One leucine dominates the site on this target, a GntR family transcriptional regulator from Enterobacteriaceae. It sits on a helix, beside other greasy side chains and a few charged ones, and the starting 66-residue minibinder closes around it.

Target sequence, possibly a single domain of the protein: MEQILTKRRYFDIGLQIEELLYSGVFKAGERLPAERELSERFQTSRTTIREAIIMLELKGVVEVKQGAGTYFIDSLEKNQSKSALALLRHWPL

Starting binder: MSAMERFDRISEELIEEYGEDAIPVVPMAMELVREDGLSDEEIDRLMRRVTRIVERLAAERAAAQQ

Computed backbone of the complex, before any changes:
Amino acid sequence: MEQILTKRRYFDIGLQIEELLYSGVFKAGERLPAERELSERFQTSRTTIREAIIMLELKGVVEVKQGAGTYFIDSLEKNQSKSALALLRHWPL
Amino acid sequence: MSAMERFDRISEELIEEYGEDAIPVVPMAMELVREDGLSDEEIDRLMRRVTRIVERLAAERAAAQQ
Repeated sequence: MEQILTKRRYFDIGLQIEELLYSGVFKAGERLPAERELSERFQTSRTTIREAIIMLELKGVVEVKQGAGTYFIDSLEKNQSKSALALLRHWPL
Repeated sequence: MSAMERFDRISEELIEEYGEDAIPVVPMAMELVREDGLSDEEIDRLMRRVTRIVERLAAERAAAQQ
């Protein structure tokens, strides 16, 4: 039971971090808190934080720069200018 | 060759070449592709992120073993 909950925590934690990033507290290009600080804030292991960050990096929400840290990438403008507008204007229904 | 076919091929190559460093990343990426209905451009962009992350993890492992 505990191992199953731990393995799913990265997904839940990743969504919580994403929610925080898009809440308006962070600006595009801003550096996230270090993994140790994130693990303390979300009351989880550093390994879980690391996995959550990989998930966010795959989604394009953050970028990890080796030796420098993790940075918030606000991609809403790019999505809104292309895919969101295409969905609103040319939805094939 | 479609972007999805390229993604599948490169994912297999990454797992074969990088082993443990690809295993935590490729399944996450596959889940994102299945759930989001990504365009060809978005799939290609995701593939580049996967490759970059796997290469970074492999470099970190190599450095830690020295």

That leucine is the target's L58. The binder meets it with V25, M28 and L32 from its second helix and L46, R49, V50 and I53 from its third. Every structure and change in binding described here comes from computation, with no lab measurement. Each step mutates the running best and is compared with it.

## Step 1: M28L/A29L/E42L

This variant underperforms the starting design in silico by a wide margin. Binder M28 had rested against target Y10, E51, I54, M55 and L58, while A29 grazed L58 and E42 had no stable partner. The variant has no reliable pose, so crowding near target L58 is only a guess at the cause.

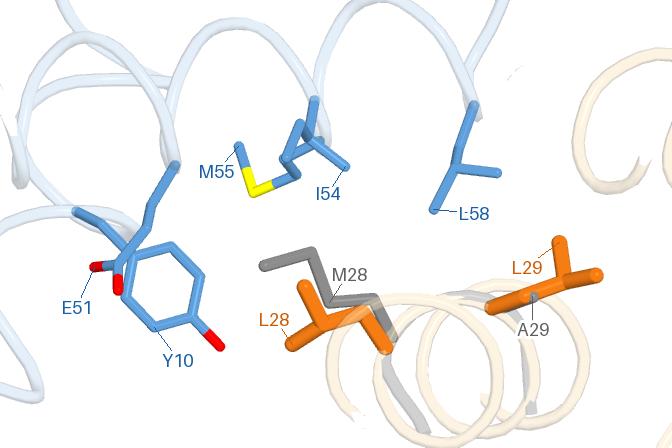
M28L and A29L overlaid on the earlier pose, with old side chains gray, new ones orange, and target Y10, E51, I54, M55 and L58 blue. In every panel, a dashed line is a polar contact in that particular model; a bond that most other predictions lack is treated as absent in the text.

## Step 2: M28I

M28I scores above the starting design and becomes the running best. Isoleucine keeps methionine's partners, and binder L32 picks up target M55. The stiffer, branched side chain probably fits this largely hydrophobic patch more neatly.

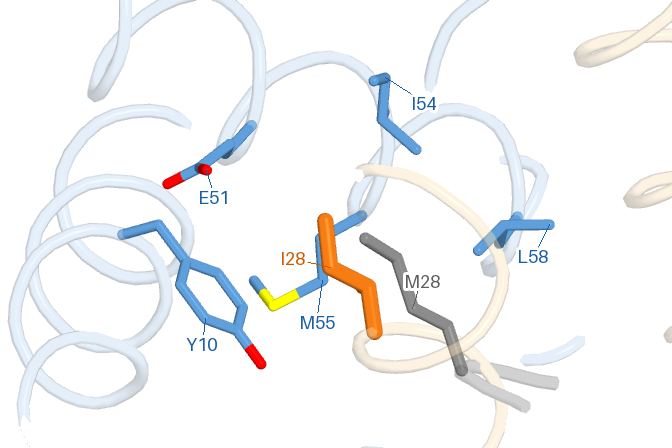
M28I with target Y10, E51, I54, M55 and L58.

## Step 3: L32K/D36F/V50L

The trio scores far below the running best. Lysine at 32 trades target M55, L58 and K59 for W91, the new loop phenylalanine finds target P92 and L93, and L50 only brushes L58. The binder shifts, pulling I28 off target E51 and I54. Peripheral gains apparently cannot pay for lost central packing.

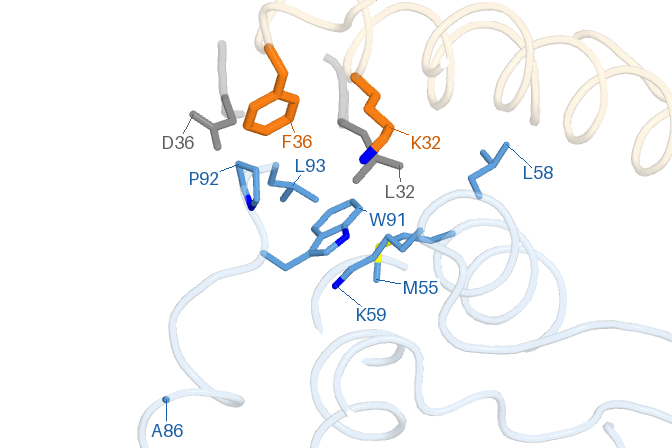
L32K and D36F with target M55, L58, K59, W91, P92 and L93.

## Step 4: I28S/E42D/E60A

Together these underperform in silico. Small, polar serine keeps only target Y10 from isoleucine's patch, A60 lets go of target Q66, and D42 stays marginal as the pose moves. The emptied space at 28 is the likeliest cost, though it is not tested alone.

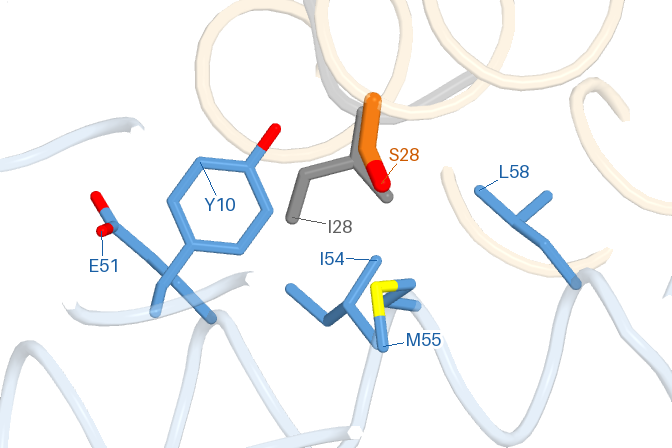
I28S with target Y10, E51, I54, M55 and L58.

## Step 5: E17R

E17R scores about level with the running best and is not kept. Neither side chain steadily reaches the target from the first helix, which may be why reversing the charge matters little.

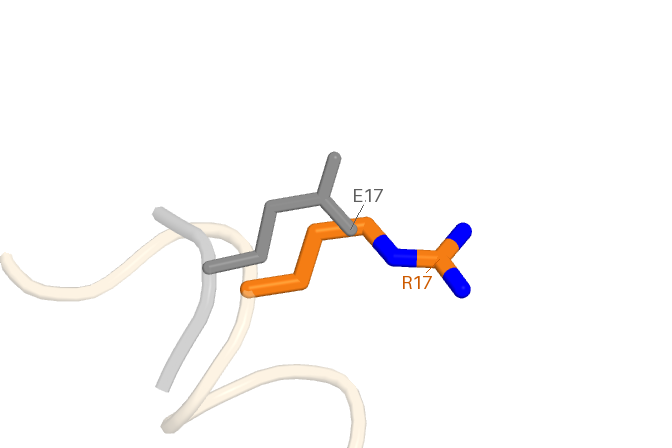
E17R, with no target residue near enough to draw.

## Step 6: P24E/R45L/E60P

The result is roughly a tie. In a shifted pose, E24 leans on target I54, which proline only grazed, L45 remains peripheral, and P60 loses target Q66. That contact seems dispensable, or is offset here.

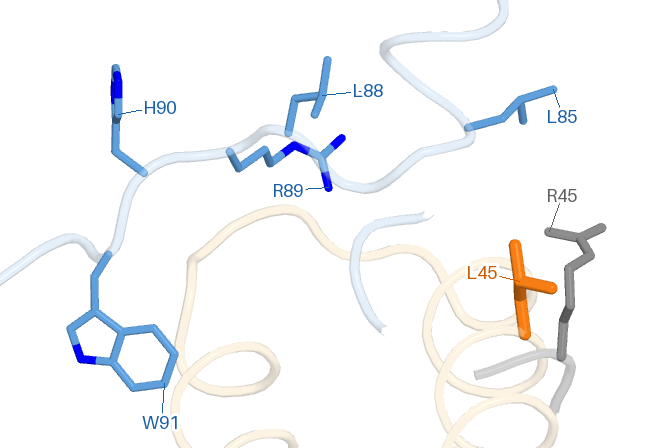
R45L with target L85, L88, R89, H90 and W91.

## Step 7: E31D/L32D/E35D

The three aspartates score below the running best. The binder moves and D31 forms a salt bridge with target R8, but D32 abandons target M55, L58 and K59, and D35 leaves target F11. A short, charged side chain is plausibly a poor substitute for leucine on that greasy surface.

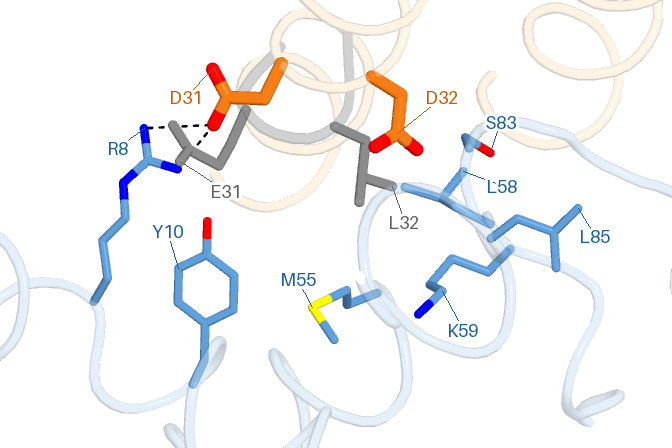
L32D and E31D with target R8, Y10, M55, L58 and K59.

## Step 8: A29W/R49L/V50F

This set underperforms heavily in silico. All three binder positions lay by target L58, and R49 hydrogen-bonded to its backbone, which a leucine side chain cannot do. Two large rings may also overfill the space, but no dependable pose emerges to confirm either idea.

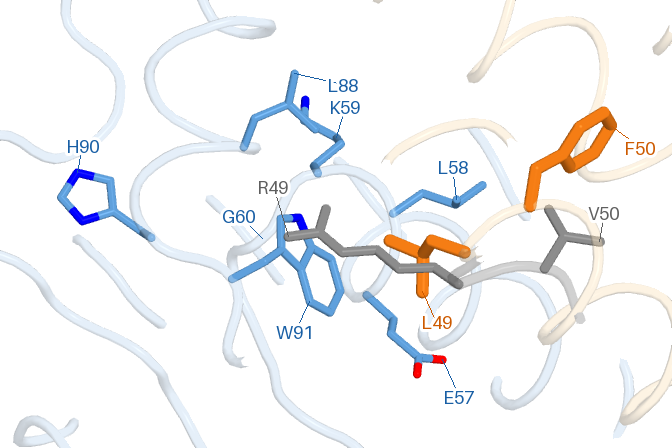
R49L and V50F with target E57, L58, K59 and G60.

## Step 9: E31W/I53K

The pair scores below the running best. W31 gains packing on target F11, and K53 forms a salt bridge with target E57. However, position 53 no longer covers target L58, and binder R56 slips off target V64. Hydrophobic cover may be worth more here than an extra charge pair.

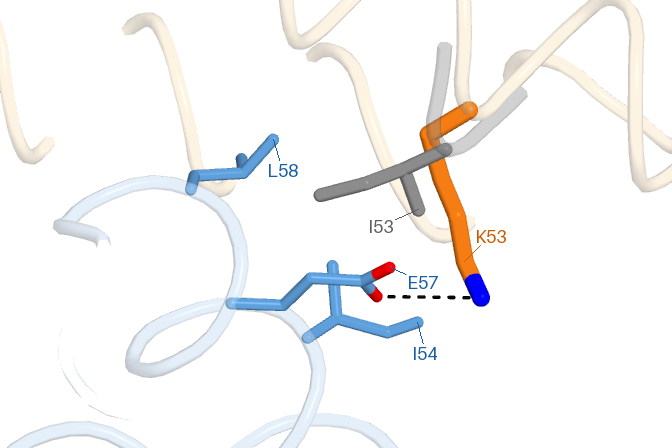
I53K with target I54, E57 and L58.

## Step 10: M1P

M1P makes no appreciable difference in silico. The binder's first residue has no lasting contact with the target in either form.

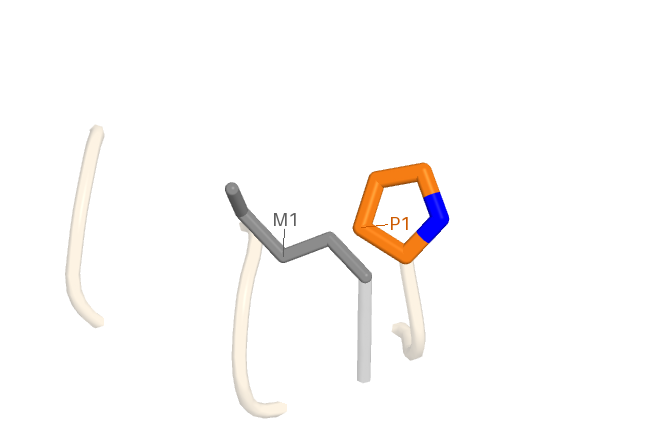
M1P, with no target residue within drawing range.

## Step 11: E42V/R45D

These two finish about even with the running best. The pose adjusts, with V42 settling on target L88 and D45 on target A84, where the old residues made only glancing contacts. Extra packing along this edge brings no evident net gain.

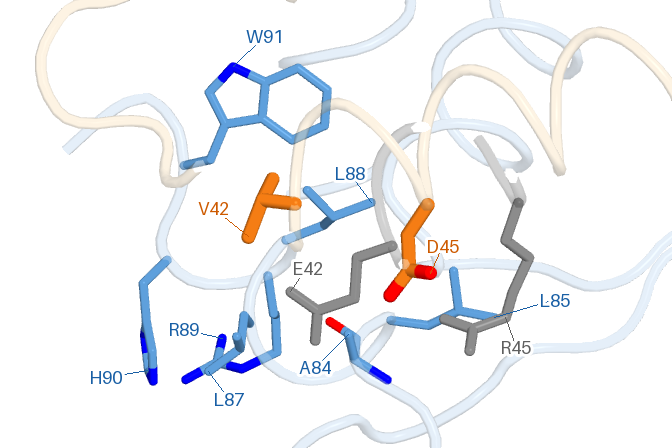
R45D and E42V with target A84, L88, R89 and W91.

## Step 12: E35D

Alone, E35D scores much like the running best. The shorter loop residue gives up target F11 and merely skims L85. This suggests that the loss in step 7 came mainly from the other mutations.

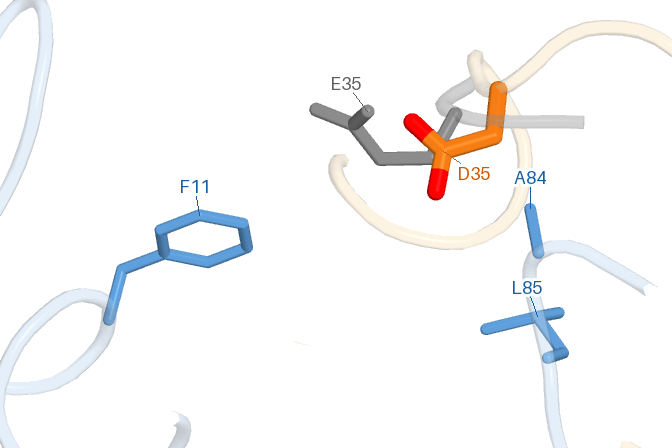
E35D with target F11, A84 and L85.

## Step 13: P24R/E35I

This pair outperforms the running best in silico, and both mutations carry forward. I35 keeps the contact with target F11, now offering a hydrophobic partner to the aromatic ring. R24 lands near target R50, a like-charge pairing that would normally repel. The isoleucine is easier to rationalize, but neither change is isolated.

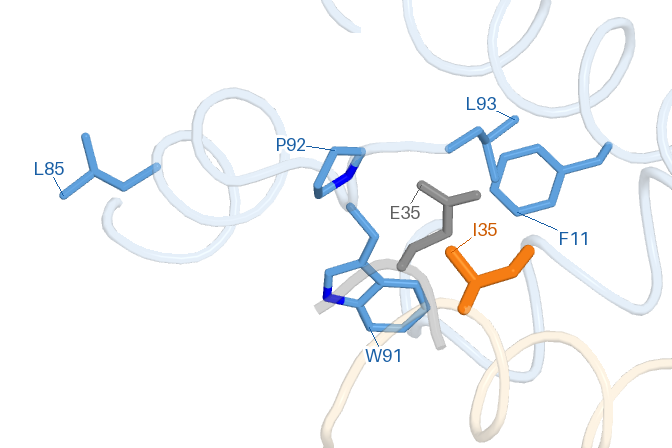
E35I with target F11, L85 and W91.

## Step 14: E17R/P27R/E31D

The combination scores above the running best and replaces it. D31 hydrogen-bonds to target Y10, which glutamate had hardly reached. As the pose shifts, binder R24 packs against target I54 and I35 against target W91. Neither new arginine holds a target contact, though removing a proline could alter the second helix. E17R was neutral earlier, pointing toward the other two mutations without separating them.

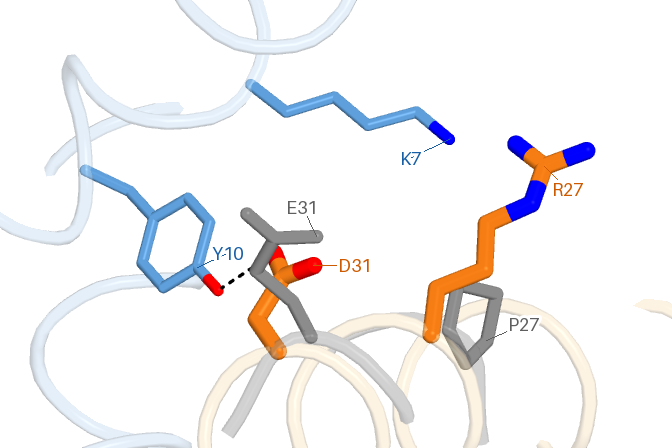
E31D and P27R with target K7 and Y10.

## Step 15: E55K

E55K leaves the outcome essentially unchanged and is set aside. This third-helix position has no stable target partner with either charge. Binder R24 moves away from target R50, to no clear benefit.

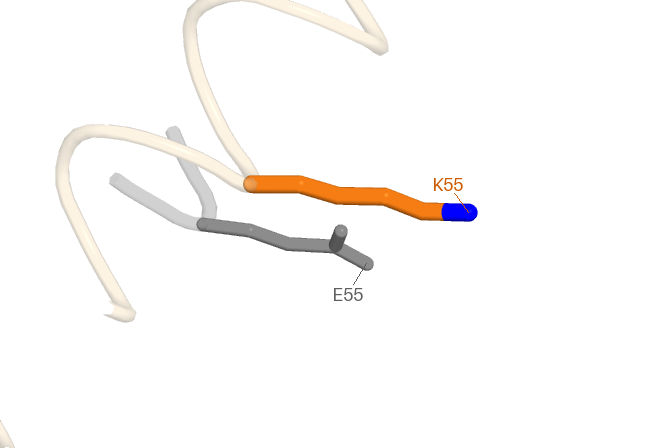
E55K, with no target residue close enough to show.

## Step 16: I28M/L38Y/A59S

This variant underperforms in silico. The restored methionine reaches target Y10, E51 and I54 but misses M55 and L58, and binder R24 and V25 both lose target I54 in the altered pose. Neither Y38 nor S59 finds a steady partner. The result agrees with step 2's preference for isoleucine, although the other mutations may contribute.

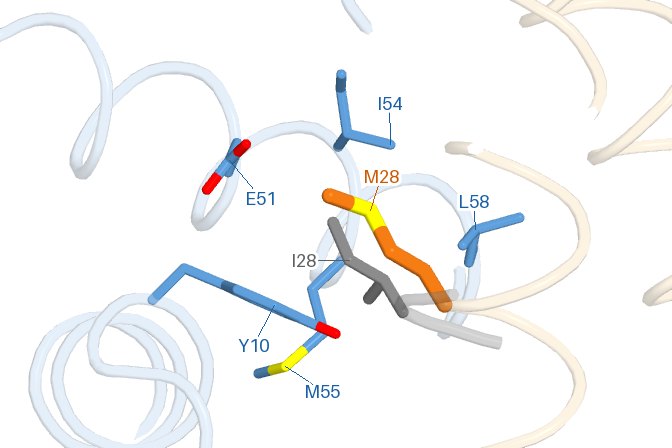
I28M with target Y10, E51, I54, M55 and L58.

## Step 17: V25M

On its own, V25M scores far below the running best. Methionine keeps valine's contact with target I54 and adds L58, while binder R24 loses I54. The contacts hardly explain so large a drop, but the position may need a compact side chain.

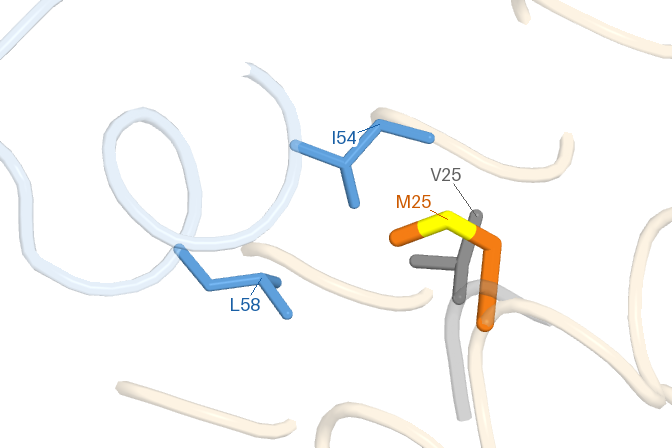
V25M with target I54 and L58.

## Step 18: I10L/I23R/L32I

These score on a par with the running best, which stays. Positions 10 and 23 remain off the interface, and I32 holds target M55 and L58 while releasing K59. With a shift in pose, target W91 swaps binder I35 for L38 and E42. Position 32 seems to tolerate another hydrophobic residue of the same size.

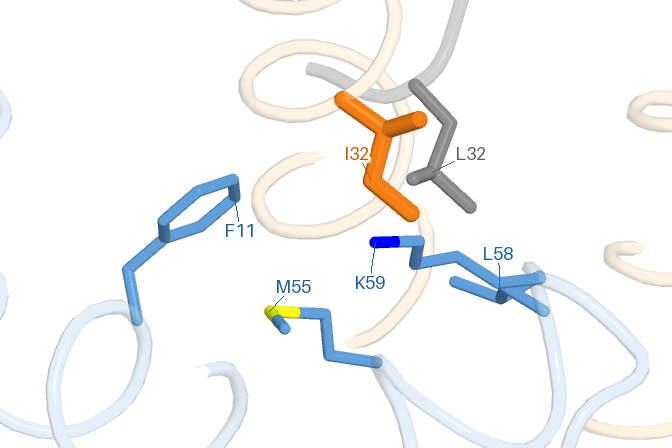
L32I with target F11, M55, L58 and K59.

## Step 19: A29K/L38F/L46F

The three mutations underperform sharply in silico. The binder takes a different pose, in which K29 hydrogen-bonds to the backbone of target L88, R89 and W91, and both phenylalanines lie against W91. Positions 29 and 46 had faced target L58, so the larger side chains may have forced the binder out of that fit.

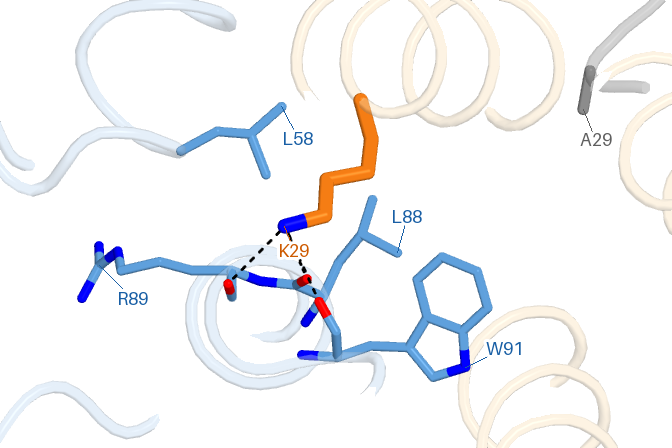
A29K with target L58, L88, R89 and W91, the old binder overlaid on the new pose.

## What the target wants

The overall best comes from step 14 and carries E17R/P24R/P27R/M28I/E31D/E35I. It scores far above the starting design, with a confidently predicted interface.

Final binder: MSAMERFDRISEELIERYGEDAIRVVRIAMDLVRIDGLSDEEIDRLMRRVTRIVERLAAERAAAQQ

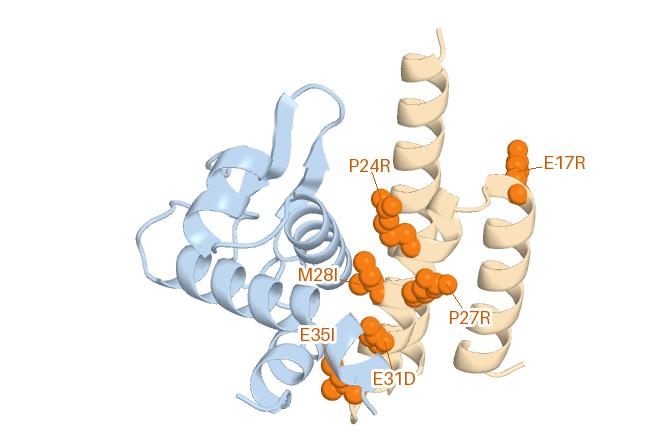
The final complex, with the target pale blue, the binder pale orange and side chains that differ from the start as orange spheres.

The predictions favor a snug hydrophobic fit around target I54, M55 and L58. The firmest evidence comes from single mutations in the binder: isoleucine beats methionine at 28, and valine beats it at 25. Leucine or isoleucine suits 32, while L46, V50 and I53 complete the cover over target L58.

Around that center, the best model has binder R49 hydrogen-bonding to the backbone of target L58, R56 pairing with target E57, and D31 bonding to target Y10. Binder I35 lies against target F11 and W91. These features are worth preserving, though their individual contributions are unresolved.

The predictions disfavor combinations that enlarge binder positions 29, 46 or 50, or put polar or charged residues at 28, 32 or 53. Charge reversals away from the interface change little by themselves, and new contacts near target W91 do not rescue designs that lose the central fit.